# A nanobody against an FeoC domain protein

Our starting design was a 122-residue nanobody that lay against its target using framework residues as well as CDR2 and CDR3. The target sequence came from a Chitinibacteraceae protein containing an HTH-type FeoC transcriptional regulator domain.

The target: MGLIELRDYLRDKGEVAAADIARHFGVQMSAVDQLAGEWVKRGKLAQSLPGGSCSKNGSGCSGCCSSPTGSFYRWLG

The starting nanobody: QVQLVESGGGLVQAGGSLRLSCAASGRTFSILSMGWFRQAPGKERDIVAAIDWSDGSTYYADSVKGRFTISRDNAKNTVYLQMNSLKPEDTAVYYCNAAVENRKTDDFEDSWGQGTQVTVSS

This is the structural model for those sequences.
Amino acid sequence: MGLIELRDYLRDKGEVAAADIARHFGVQMSAVDQLAGEWVKRGKLAQSLPGGSCSKNGSGCSGCCSSPTGSFYRWLG
Amino acid sequence: QVQLVESGGGLVQAGGSLRLSCAASGRTFSILSMGWFRQAPGKERDIVAAIDWSDGSTYYADSVKGRFTISRDNAKNTVYLQMNSLKPEDTAVYYCNAAVENRKTDDFEDSWGQGTQVTVSS
């Protein structure tokens, strides 16, 4: 998986978990985070942390914040 | 189009050193970054080290930090990986990678070397 291959994968998707990217390409999650970090630095990818996008109080999503999926990435480009 | 030519792999004893080289060639391109990945048998491919071509900043995987050094020669469009204090767990196929911009089309491409075997025996 290269920097450009990661871009091409993400540009056709909404938000994707780092763990799903790692599983798709068969790479370590550290490689995913490093390459995605290069796109974030360039302003082309948004990073969301687990739990940061969970629902507010009073809506039925109280359990969805407990995920060891790593960061979530969304292509901005 | 950009081609990567790797060299410098081989067999070395634990505690030894090797230097890998990867030269990018082609026309009308700008390098964004170059780096090294490795894949051991039965393991997923992982990043080893990378260098940003614009500011020269470097990245190292925790497993190689302090032992490996990535460097570049801008005149030759070449990246080097100096591997010191090698361990048997460093045994893998090492792949050179470059992310480049085609200056004619303003499009970006990945380029990969064919891979070079590094074997560390104890």

Every structure and binding outcome here came from prediction, with nothing measured. Numbering is sequential along each chain, not an antibody scheme.

Binder framework residues 44 to 47 ran along the target between G26 and Q34. In CDR2, Y59 rested on target Q34, and D52 paired with target K41 and R42. In CDR3, A99, F108 and D110 gathered around target I4, while D107 paired with target R7.

## Y to F at position 59, D to L at position 110

There was reason to expect much weaker binding from this variant, which could not be placed reliably. Binder D110 had hydrogen-bonded to the backbone of target L3, I4 and E5, something a leucine side chain cannot do. But position 59 also lost its hydroxyl, so we could not assign the blame. The starting design remained our parent sequence, the one to beat.

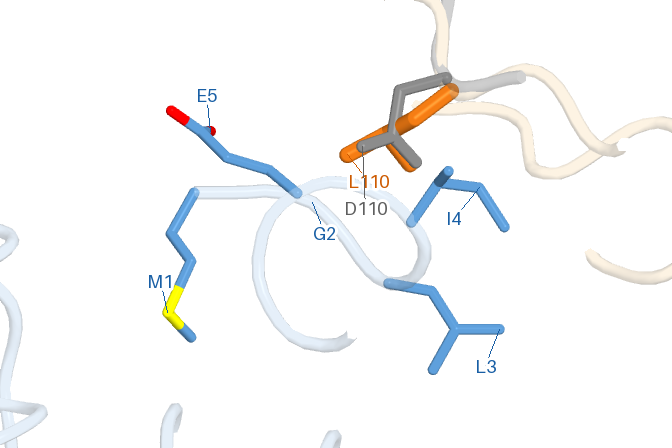
D to L at position 110, overlaid on the parent's pose near target M1 to E5, with the old side chain gray, the new orange and target residues blue. The close-ups each come from a single predicted structure, whose polar contacts are dashed; the description keeps to bonds found in a majority of the models.

## F to V at position 108, D to V at position 110

These substitutions seemed to hurt predicted binding badly, and no dependable pose emerged. Binder F108 had leaned on target I4 and W39. The valines removed both that ring and the carboxylate at 110, and either loss could have mattered.

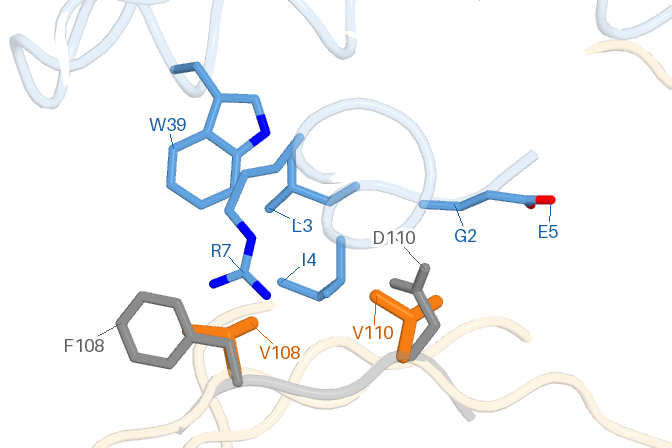
F to V at position 108 and D to V at position 110, overlaid on the parent's pose near target G2 to E5, R7 and W39.

## S to F at position 33

The prediction flagged a possible affinity gain. In CDR1, serine had only grazed target L3, whereas phenylalanine lay against target L35 and E38. The added packing presumably outweighed the loss of the salt bridge from binder D107 to target R7. This variant became the parent sequence.

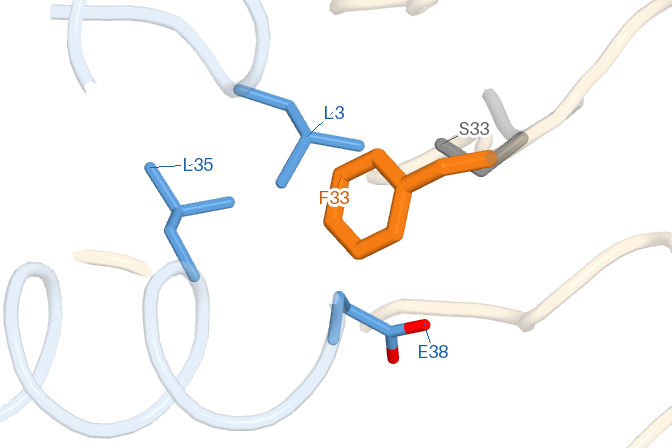
S to F at position 33, with target L3, L35 and E38.

## D to N at position 52

Here we could expect binding to be neither stronger nor weaker. Aspartate had formed salt bridges with target K41 and R42, but sat close to the negative E38. Asparagine gave up the bridges and hydrogen-bonded to E38, perhaps an even trade. The parent sequence stayed.

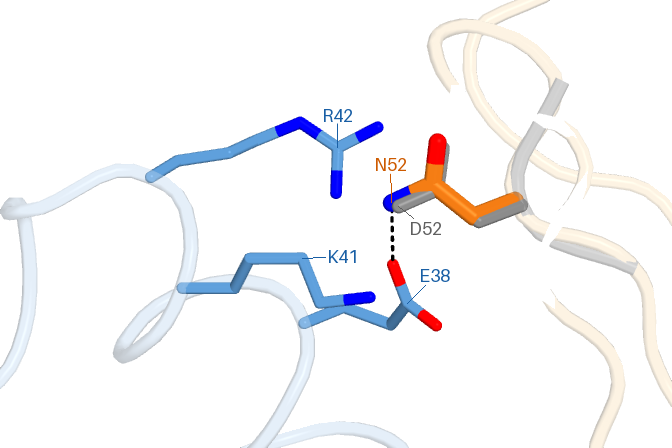
D to N at position 52, with target E38, K41 and R42.

## D to N at position 52, Y to R at position 59

This pair seemed to help predicted binding. Binder N52 again hydrogen-bonded to target E38. Where tyrosine had simply rested on target Q34, arginine also reached the backbone of G37 and formed a salt bridge with E38. Since N52 alone had been neutral, the gain pointed to R59, at least alongside N52. Both were carried forward.

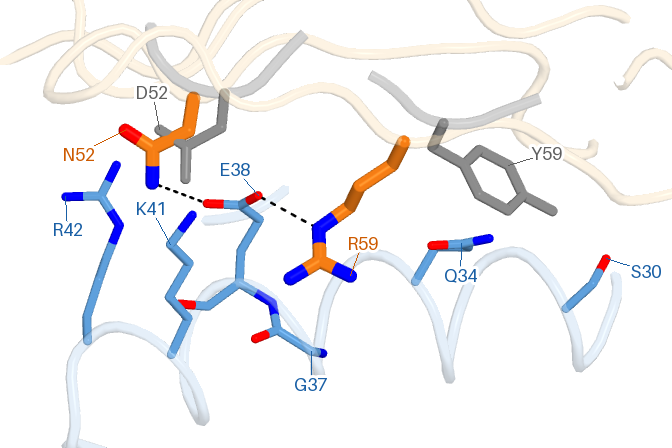
D to N at position 52 and Y to R at position 59, with target Q34, G37, E38, K41 and R42.

## A to V at position 99

This substitution was flagged for a possible large loss of predicted affinity. Alanine had nestled against target L3 and I4, and with valine the binder had no convincing placement. There may have been no room for a branched side chain, and A99 stayed.

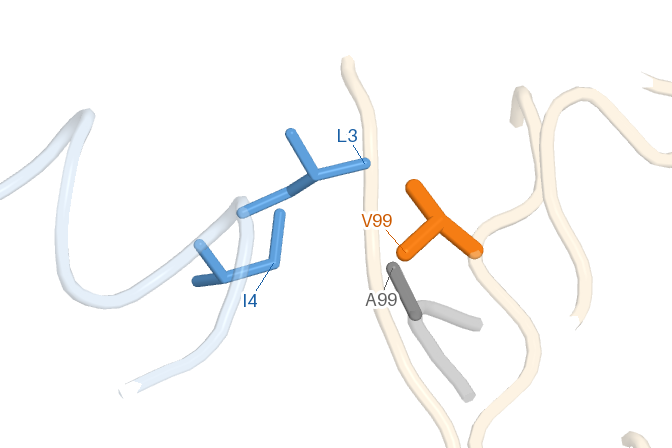
A to V at position 99, with target L3 and I4.

## N to S at position 52

There was reason to expect weaker binding with serine. It kept a hydrogen bond to target E38 and added one to K41, which hardly explained a loss. Binder R59 now lay near target K41, however, so repulsion may have contributed. N52 was retained.

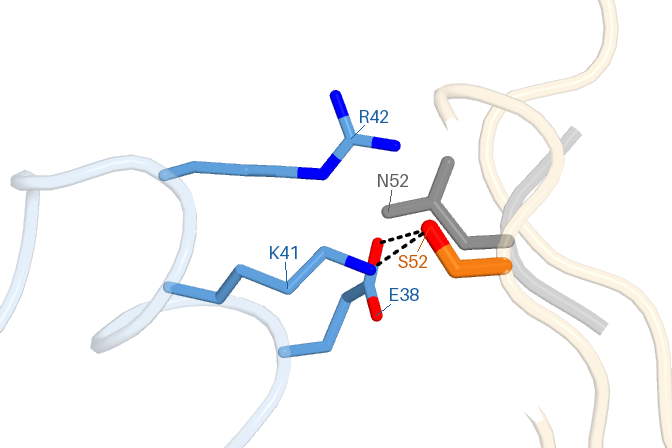
N to S at position 52, with target E38, K41 and R42.

## L to F at position 32

This CDR1 change appeared to do considerable harm to modelled binding. Leucine had hydrogen-bonded through its backbone to target R42, while phenylalanine pressed against target L3, W39 and R42. Meanwhile, binder E44 and R45 lost contacts at target V27 and Q28, and R45 bonded to target M1 instead. The ring may have shifted the whole binder, and it was not kept.

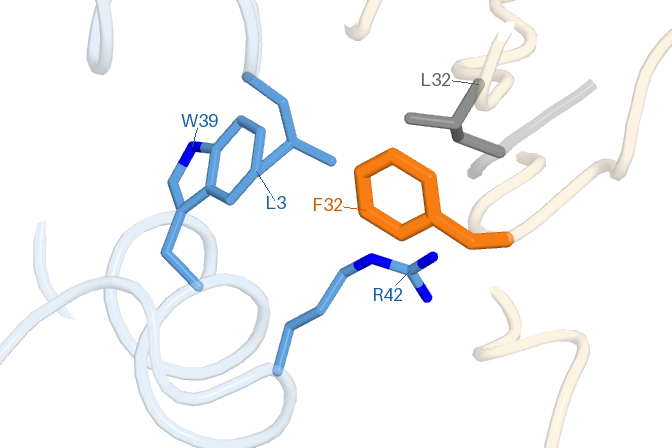
L to F at position 32, with target L3, W39 and R42.

## L to Q at position 32, N to K at position 52

The computed flag here was a possible steep drop in affinity. Binder Q32 scarcely reached target R42, and K52 lost the hydrogen bond to target E38. Both K52 and R59 put positive charge near target K41, which lost its bonds to binder D55 and S57. Repulsion was a plausible cause, though neither substitution was isolated. Both were dropped.

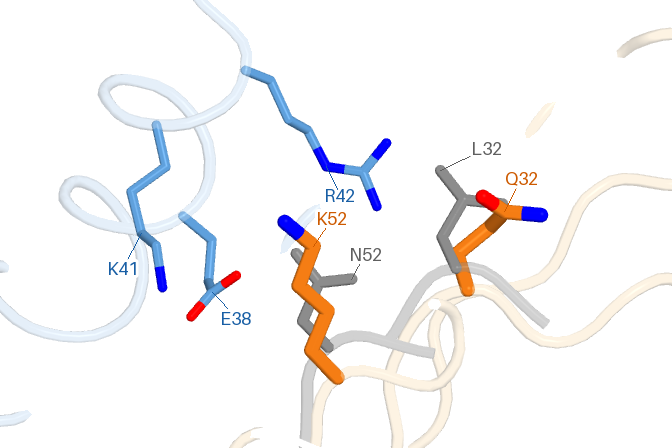
L to Q at position 32 and N to K at position 52, with target E38, K41 and R42.

## E to Y at position 109

We had grounds to expect stronger binding from this CDR3 substitution. Yet glutamate and tyrosine each only brushed target I4, so the contacts offered no explanation. Y109 joined the parent sequence.

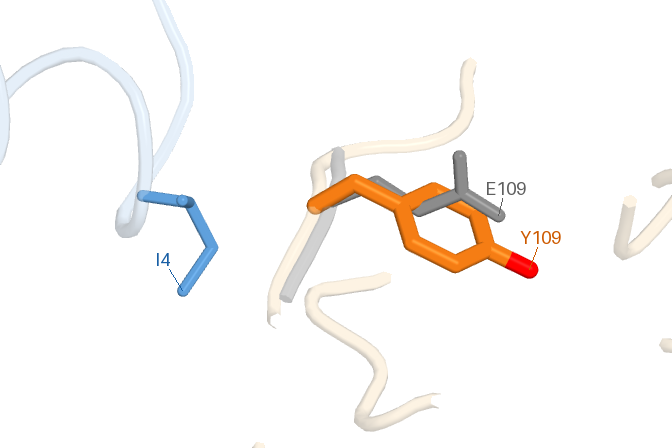
E to Y at position 109, with target I4.

## L to D at position 32

This change seemed to improve predicted binding. A backbone hydrogen bond to target R42 gave way to a salt bridge, suggesting that an acid suited this positively charged spot. Binder E44 also gained a backbone hydrogen bond to target Q28, although binder R59 let go of target Q34. D32 was carried forward.

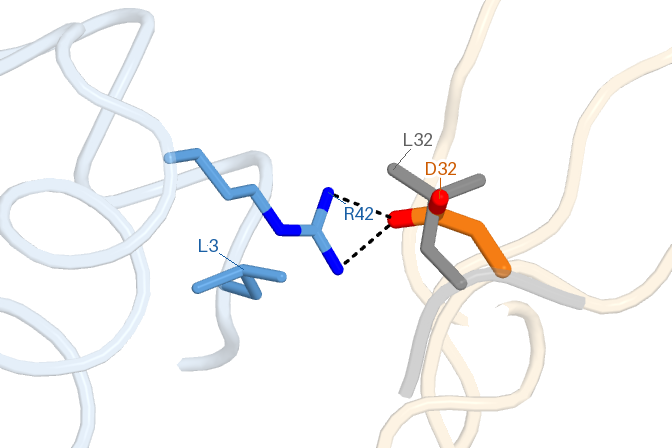
L to D at position 32, with target L3 and R42.

## F to W at position 108

The prediction flagged this variant as possibly neutral for affinity. Tryptophan leaned on target I4 just as phenylalanine had, so the larger ring apparently added nothing. F108 stayed.

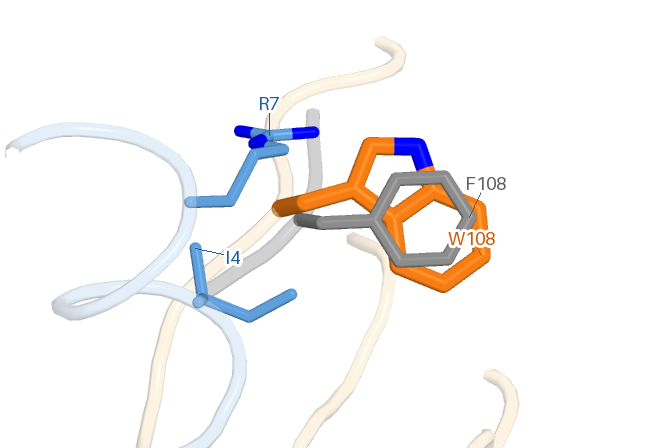
F to W at position 108, with target I4 and R7.

## D to T at position 110

There was reason to expect far weaker binding, and the model found no trustworthy pose. This time position 110 had changed alone. Aspartate had bonded to the backbone of target L3, I4 and E5, at the start of a helix, where exposed amide groups welcome a carboxylate. Neutral threonine probably could not cap that helix as well, and it was discarded.

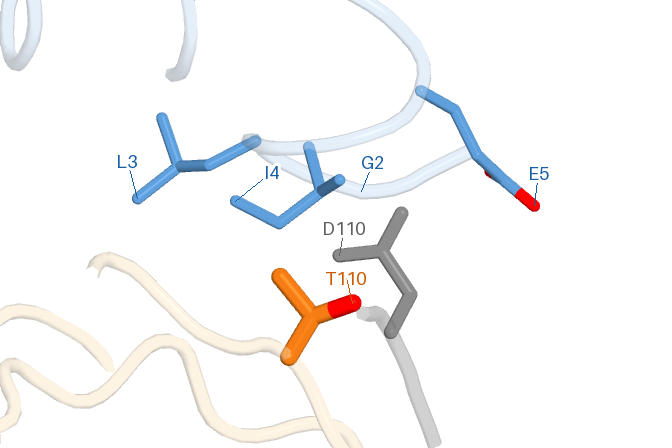
D to T at position 110, with target G2 to E5.

## F to L at position 108

This substitution seemed to do little to modelled binding. Leucine preserved the contact with target I4, suggesting that an aromatic ring was optional. The parent sequence was unchanged.

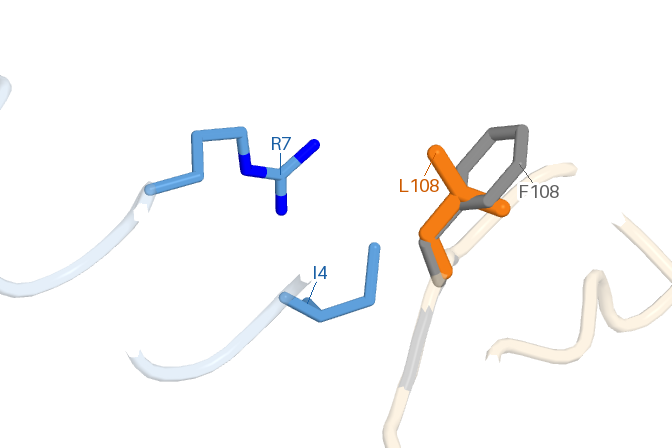
F to L at position 108, with target I4 and R7.

## D to Y at position 110

Here the prediction signalled a possible large affinity loss, with the binder's placement left uncertain. Tyrosine put a bulky ring where the carboxylate had met the target backbone, again consistent with a lost helix cap. D110 remained.

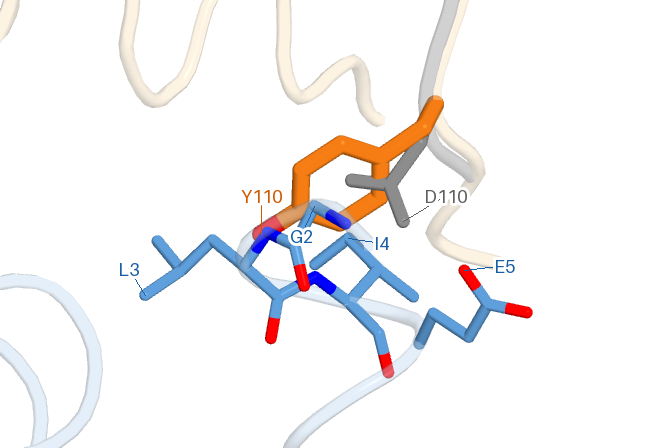
D to Y at position 110, overlaid on the parent's pose near target G2 to E5.

## D to Q at position 32, S to Q at position 57

We could expect weaker binding from this pair. Binder Q32 exchanged the salt bridge with target R42 for a backbone hydrogen bond. In CDR2, Q57 kept serine's hydrogen bond to target K41 and added packing there. The lost charge pair was the likelier cause, though it was not isolated, and neither substitution was kept.

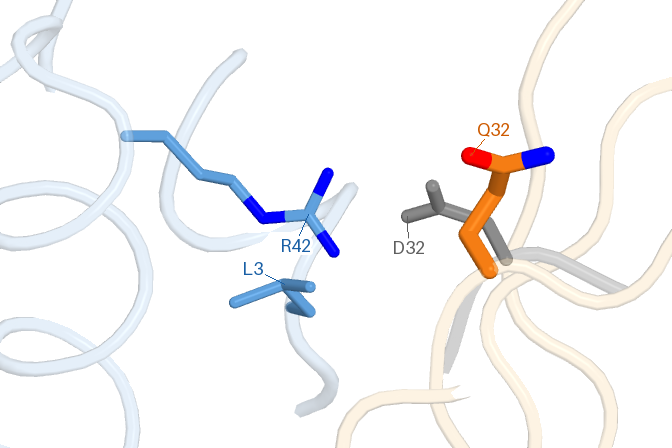
D to Q at position 32, with target L3 and R42.

## The final design: D32, F33, N52, R59 and Y109

The best design carried these five substitutions and was predicted to bind far better than the start.

Its sequence: QVQLVESGGGLVQAGGSLRLSCAASGRTFSIDFMGWFRQAPGKERDIVAAINWSDGSTRYADSVKGRFTISRDNAKNTVYLQMNSLKPEDTAVYYCNAAVENRKTDDFYDSWGQGTQVTVSS

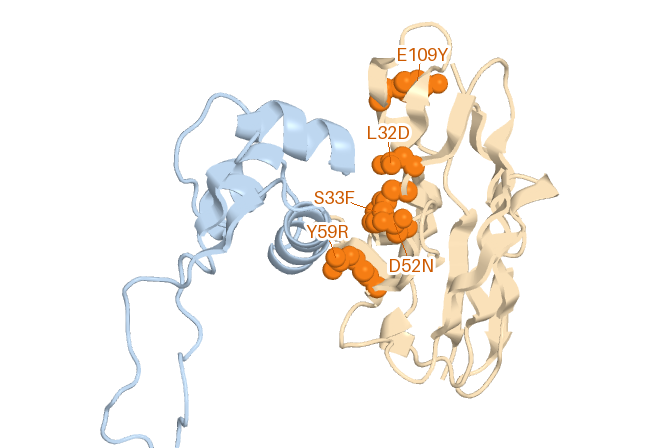
The final complex, with the target pale blue, the binder pale orange and the substituted side chains as orange spheres.

So what did this target want? Near its N-terminus, the predictions favored binder D110 against the start of the helix, and every variant lacking it fared far worse. They also favored a small alanine at 99 and a sizeable hydrophobic residue at 108, where F, W and L were comparable. Tyrosine at 109 helped for reasons unseen.

Along target Q34 to R42, they favored an acid at binder position 32 for R42, phenylalanine at 33 over L35, and asparagine at 52 with arginine at 59 for E38. Binder D55 and S57 held target K41, while framework residues 44 to 47, never varied, lay along target G26 to L35.

The predictions argued against extra bulk at 99, a ring at 32 and serine at 52 and, more tentatively, against crowding positive charge near target K41.